User: How does this starting nanobody sit on its target, thioredoxin from Alphaproteobacteria?

Target: MNDAPDTPDSQATMKMAELRANGLRLAIDCPHCNRFRYISDRRFPDDVTLTRLAKKLTCARCQNPEVHVLAISKDEKTGFWPAERS

Starting nanobody: QVQLVESGGGLVQAGGSLRLSCAASGFTGSIYRAHWYRQAPGKEREWVAAIYWDSGNTHYADSVKGRFTISRDNAKNTVYLQMNSLKPEDTAVYYCNVWLVNSNGVLKDYWGQGTQVTVSS

Backbone model:
Amino acid sequence: MNDAPDTPDSQATMKMAELRANGLRLAIDCPHCNRFRYISDRRFPDDVTLTRLAKKLTCARCQNPEVHVLAISKDEKTGFWPAERS
Amino acid sequence: QVQLVESGGGLVQAGGSLRLSCAASGFTGSIYRAHWYRQAPGKEREWVAAIYWDSGNTHYADSVKGRFTISRDNAKNTVYLQMNSLKPEDTAVYYCNVWLVNSNGVLKDYWGQGTQVTVSS
């Protein structure tokens, strides 16, 4: 069974439409390589969920299939996004 | 309101040890991962260590491997940095950075105020 207890808790039923409507950014994180990066949401259909993307994507560096796909909000005070320079 | 409170910094002789703590409170979601960063005078802030909250997997910058250990206490929502074999080059302000996922599945990061570590020779 491909159950990964290390994924973010919840509810990753958020769809690309919702991510776009709320001004969020899409990111992929490989816990094996500690490699976090923002990726474009433009090529994914509105009805695709973060969970479904995580099952389809792998780490480009180490080929780990257990990547996390995340919806990211910026810091409203600074305007910076996580993992970007503050 | 999310708060990160860092402690444990101070002055220590080279070869000594310190343990930093960062306690997170005021949130309803969960911690996804946590980090320590440091910034020496006149230098850019640099990443030091990371921990994935659920798995406990850890990662380190090359300059601290074997000397520093990041850990966490799930019950206290606290991340630690055990710093051993300290060198003058480790002198910096150390910052806690925590990535939280709220109840809607949205991830946002938060920073602590920093704690000074000074290693004298």

Expert: All structures and binding effects here are computed predictions, with no experimental measurements behind them. Numbering is sequential along each chain, not an antibody scheme.

In CDR1, Tyr32 hydrogen-bonds to the target's Asp29 and His68 and rests against both, along with Pro8 and Leu70. Arg33 forms a salt bridge with Asp29 and a hydrogen bond with Asn34. In CDR2, Tyr52 also bonds to Asp29, and His59 to the backbone of the target's Pro31.

In CDR3, Trp99 lies against the target's Phe36, Pro82 and Ala83, while Leu107 pairs its backbone with Ala71 and Ser73 of a target strand. Framework residues Glu44 and Arg45 reach the target's Arg85 and Ser86, respectively.

User: What does D54S + L107A do in the first round?

Expert: It comes out level in the prediction, so the starting design remains the current lead. Position 54 has no lasting target contact either way. Ala107 gives up leucine's packing on the target's Leu70 and Ile72 but keeps the backbone hydrogen bonds, suggesting that these matter more than side-chain size.

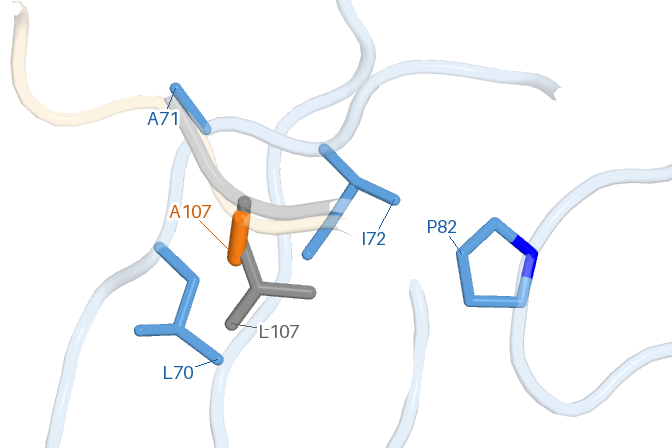
L107A beside the target's Leu70, Ala71, Ile72 and Pro82, with the old side chain gray, the new one orange and target residues blue. In every panel, a dashed line is a polar contact in that particular model; the description keeps to bonds found in a majority of the models.

User: And H59Y + D109W?

Expert: This pair is computed to be unfavorable. Tyr59 reproduces histidine's contacts with the target's Pro31 and Asn34. Trp109 keeps aspartate's contact with Pro82 and adds Ala83, while the binder's Trp99 loses both. The new ring may crowd its neighbor, though either mutation could be responsible.

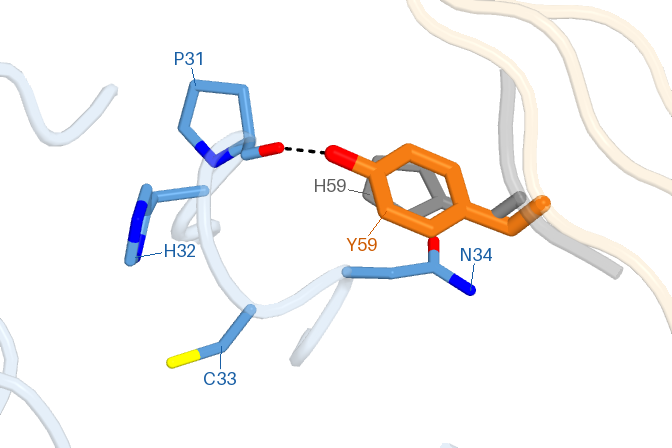
H59Y with target residues Pro31 through Asn34.

User: How does Y52R + V106D fare?

Expert: It is expected to be a much weaker binder, and no reliable pose emerges. Tyr52 lay against the target's Asp29 and Pro31, and Val106 against Leu24 and Ser73. Arginine could in principle pair with Asp29, but it lacks the ring, and aspartate probably suits a leucine neighbor poorly.

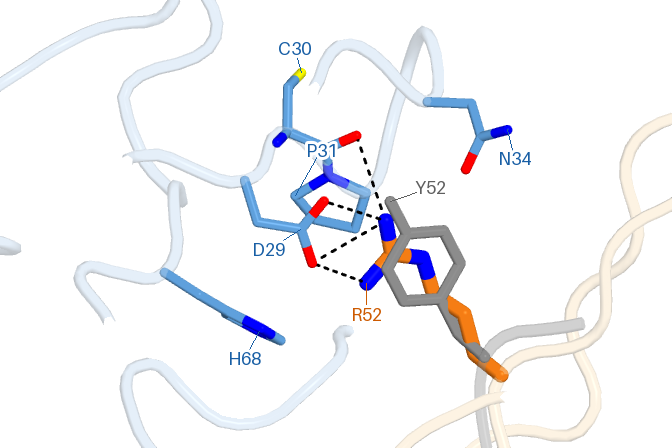
Y52R near the target's Asp29, Pro31, Asn34 and His68.

User: What about H59Y + L107E?

Expert: It falls far behind in the prediction, without a trustworthy placement. Tyr59 allowed a pose earlier, so suspicion falls on Glu107, which would bring a charge to where leucine met the target's nonpolar Leu70 and Ile72.

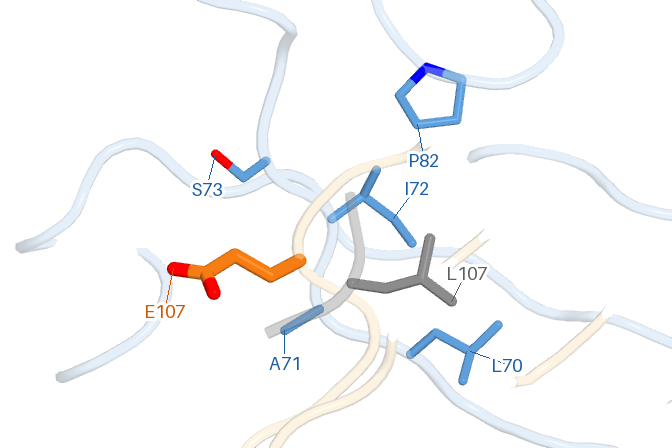
L107E, laid onto the earlier design's pose, beside the target's Leu70 through Ser73 and Pro82.

User: What happens with Y32P + D54L?

Expert: The combination is computed to be strongly unfavorable, and its position on the target is uncertain. Proline cannot supply Tyr32's hydrogen bonds to the target's Asp29 and His68, and it restricts the loop's shape. Asp54 had no stable contact to lose, making position 32 the likelier cause.

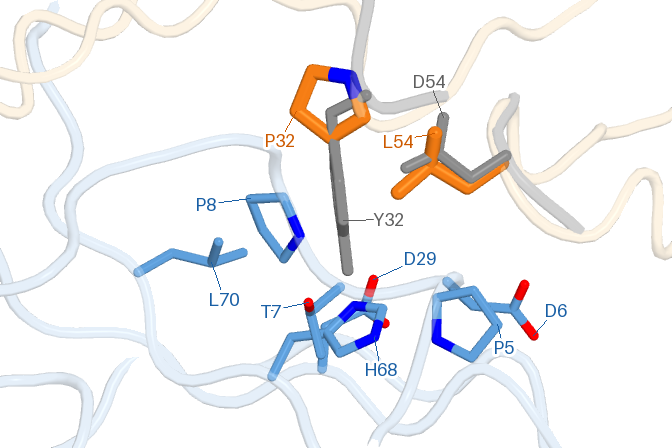
Y32P and D54L, laid onto the earlier design's pose, near the target's Pro8, Asp29, His68 and Leu70.

User: And A50P + S55F?

Expert: Predicted binding is about unchanged, and the current lead stays. Pro50, like alanine, only grazes the target's Asn34. Phe55 reaches Pro31 and His68, where serine had no regular partner. The binder's His59 gains contact with the target's Cys33, and its Trp111 with Arg85. However, the binder's Arg45 also approaches Arg85, and repulsion may offset those gains.

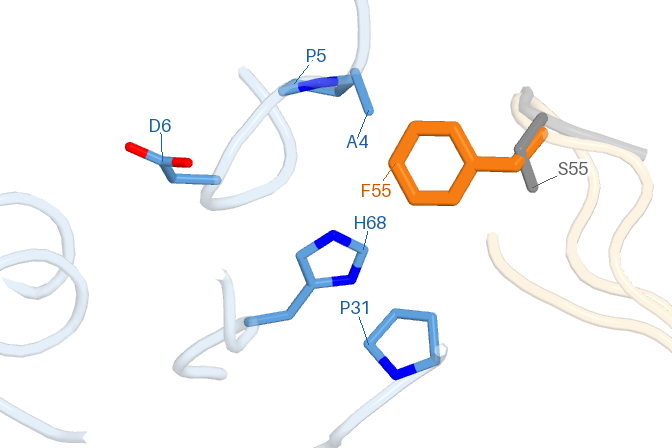
S55F near the target's Pro5, Pro31 and His68.

User: How about Y32R + L107P?

Expert: A much weaker binder is expected, with no dependable pose. Arg32 replaces the ring that lay against the target's His68 and Leu70. Proline has no backbone NH, so it would probably disrupt position 107's pairing with the target strand. Either could be costly.

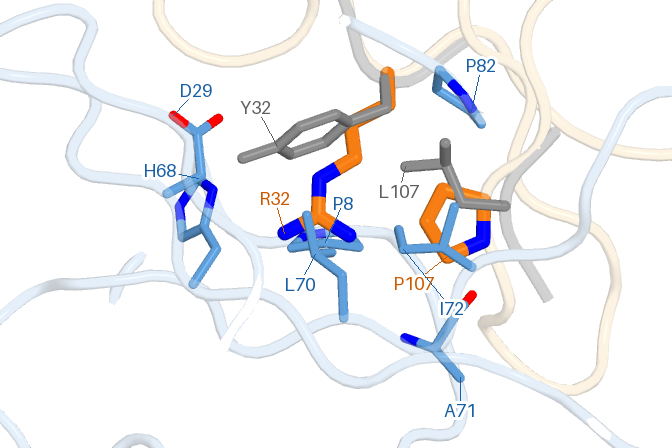
L107P and Y32R, laid onto the earlier design's pose, near the target's Asp29, His68, Leu70 and Ile72.

User: What does Y32N + D54G give?

Expert: It comes out well behind in the prediction and cannot be placed with confidence. Asparagine can hydrogen-bond, but is probably too short to span the target's Asp29, His68 and Leu70 as tyrosine does. Gly54 removes no steady contact, though it may loosen CDR2.

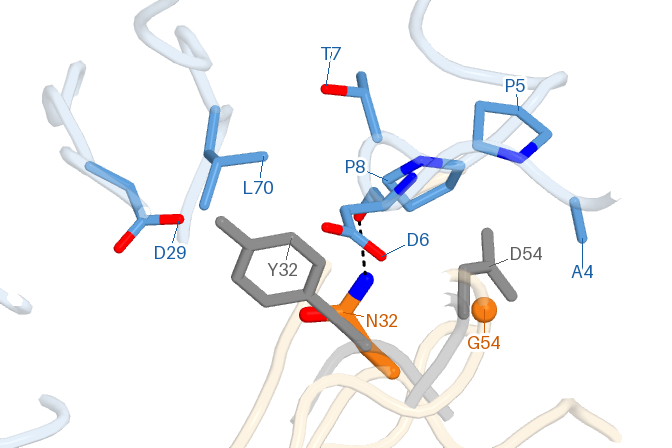
Y32N and D54G near the target's Pro8, Asp29 and Leu70.

User: And Y32F + Y52V?

Expert: This is computed to be unfavorable. Phe32 still lies against the target's Asp29, His68 and Leu70, but loses its hydrogen bonds and Pro8. Val52 retains Pro31 and lets go of Asp29, while the binder's Trp99 loses Ala83. The ring at 32 may help preserve the pose, with the missing tyrosine hydroxyls a plausible cost.

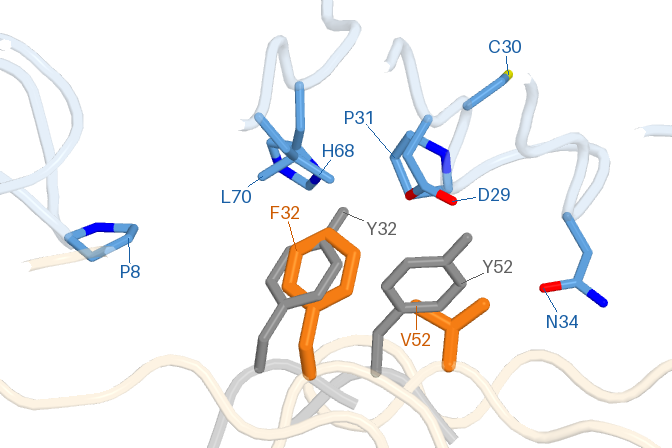
Y32F and Y52V around the target's Asp29, Pro31, His68 and Leu70.

User: What comes of N104L + D109E?

Expert: It comes out ahead in the prediction and becomes the current lead, so both mutations carry forward. Leu104 brushes the target's Met14 as asparagine did, and Glu109 rests on Pro82 as aspartate did. These contacts do not explain the gain, and neither mutation can be credited alone.

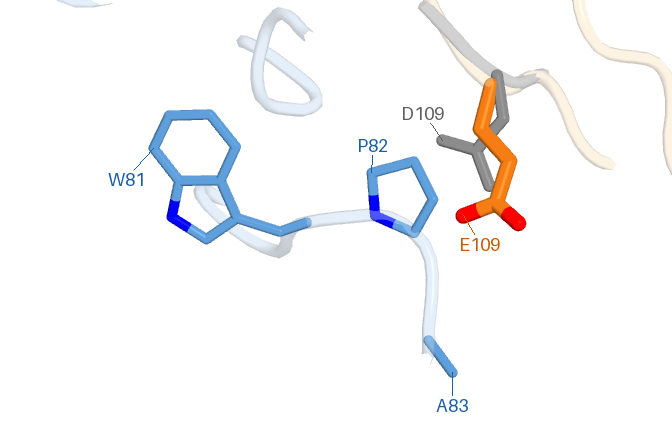
D109E beside the target's Trp81, Pro82 and Ala83.

User: How does Y32R + S55N do on that background?

Expert: It is expected to be a weaker binder than the current lead. Arg32 keeps the hydrogen bond and packing with the target's His68 but loses Asp29 and Leu70, so opposite charge does not deliver a salt bridge. Asn55 lightly touches Pro31, and the binder's Tyr52 gains a bond to the target's Cys30 backbone, apparently without compensating.

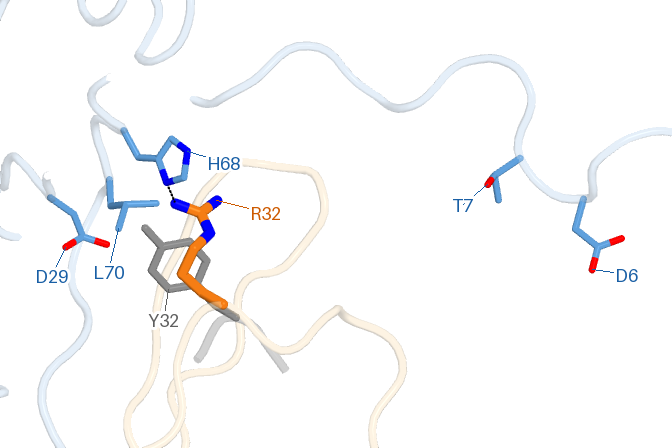
Y32R near the target's Asp29, His68 and Leu70.

User: And S103R + L107M?

Expert: The pair is computed to be favorable, and both mutations join the current lead. Arg103 skims the target's Gln11 and Thr13, where serine had no steady contact. Met107 keeps the backbone pairing and Ile72 packing and also reaches Pro82, which the binder's Trp99 gives up. A flexible nonpolar chain may fit this surface well, though Arg103 could share the credit.

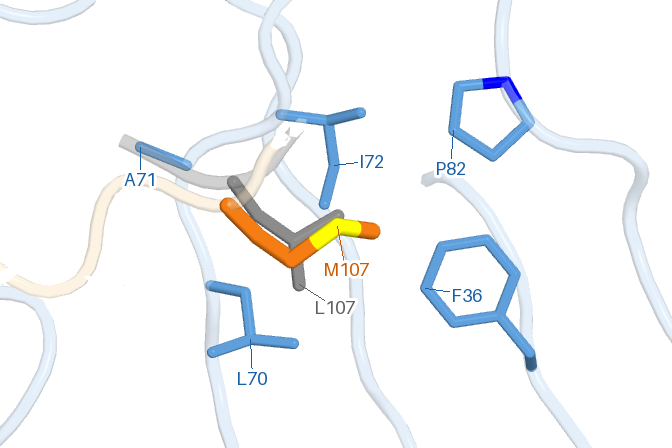
L107M among the target's Phe36, Leu70, Ala71, Ile72 and Pro82.

User: What about S55P + R103L?

Expert: It lands far behind in the prediction, and the pose shifts. Neither new residue holds a target contact. The binder's Tyr32 and Trp53 gain packing near the target's N-terminus, but Arg33 loses Asn34, Met107 loses Pro82, and Gly105 loses its backbone bond to the target's Ala71. Proline may reshape CDR2, or Arg103's light contacts may matter more than they appear to.

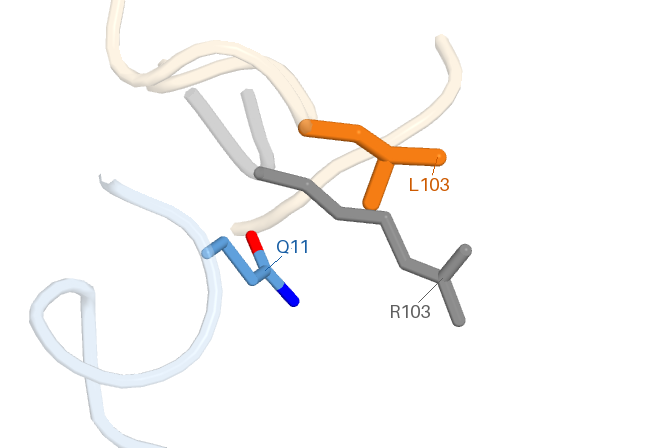
R103L near the target's Gln11.

User: What does R33M + A50Y do?

Expert: It is computed to be highly unfavorable. Met33 loses the salt bridge to the target's Asp29 and the hydrogen bond to Asn34. Both it and Tyr50 lie against the target's Arg85 instead. The binder's His59 loses its bond to Pro31, while Val101 picks up Pro8. The new packing seems a poor substitute for the polar network, though tyrosine's bulk may also contribute.

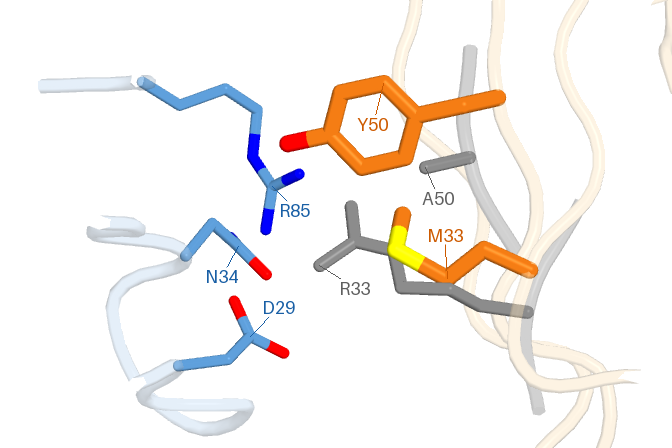
R33M and A50Y with the target's Asp29, Asn34 and Arg85.

User: And H59Q + L104G?

Expert: The prediction puts it far behind the current lead. Gln59 still lies against the target's Asn34, but hydrogen-bonds to it instead of the Pro31 backbone. Gly104 keeps the backbone bond that Leu104 makes with the target's Met14 in the current lead, and the binder's Met107 gains Leu70. These modest changes hardly explain so large a drop, though the lost Pro31 bond or a floppier CDR3 may contribute.

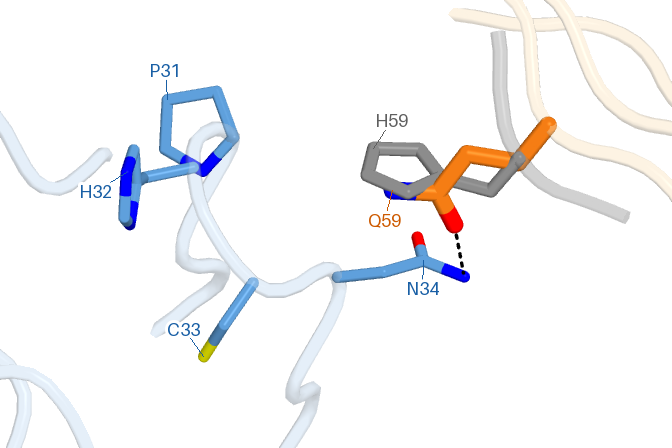
H59Q with target residues Pro31 through Asn34.

User: How does Y52N + E109Y turn out?

Expert: It is expected to be a far weaker binder. Asn52 keeps touching the target's Pro31 and bonds to its backbone, but abandons Asp29. Tyr109 rests on Pro82 as glutamate did. Losing Asp29 is a plausible cause, although both designs with an aromatic residue at 109 also rank lower.

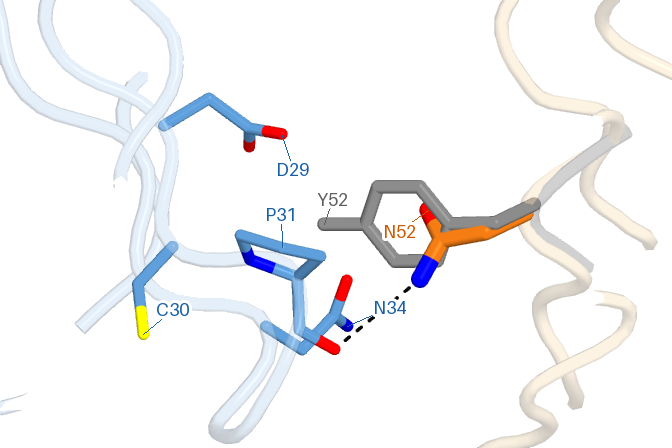
Y52N with the target's Asp29, Cys30, Pro31 and Asn34.

User: Which design is best overall, and what does this target want?

Expert: The best carries S103R + N104L + L107M + D109E, all in CDR3. It comes out far ahead of the start in the prediction, with a confidently modelled interface.

Final nanobody: QVQLVESGGGLVQAGGSLRLSCAASGFTGSIYRAHWYRQAPGKEREWVAAIYWDSGNTHYADSVKGRFTISRDNAKNTVYLQMNSLKPEDTAVYYCNVWLVNRLGVMKEYWGQGTQVTVSS

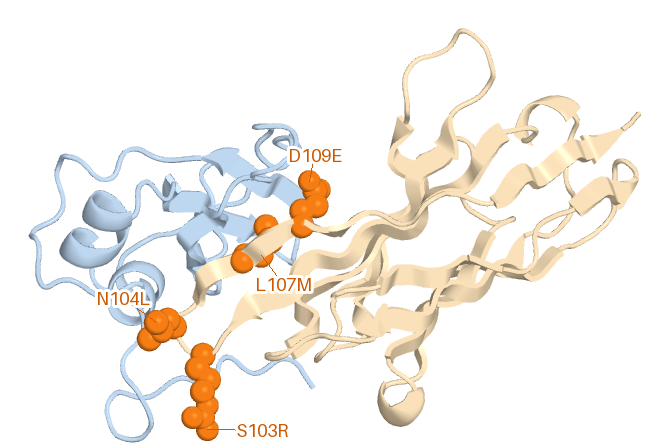
The whole final complex, with the target pale blue, the binder pale orange and side chains that differ from the start as orange spheres.

The predictions favor a polar network around the target's Asp29. It uses tyrosines at binder positions 32 and 52, each offering a ring and a hydroxyl, and a positively charged arginine at 33. Histidine at 59 holds the neighboring Pro31 backbone.

They also favor a CDR3 that pairs backbone to backbone, with Leu104 on the target's Met14 and Gly105 and Met107 on the strand containing Ala71 and Ser73. Nonpolar side chains complete the fit: Trp99 on the target's Phe36, Val106 on Met14 and Leu24, and Met107 on Ile72 and Pro82. Arg103 and Glu109 belong to the favored combination, though their roles are less clear.

The predictions argue against replacing Tyr32, Arg33 or Tyr52, and against acidic residues at 106 or 107, proline at 107, glycine at 104 and large aromatics at 109. Every mutation came paired with another, so these individual preferences remain inferences.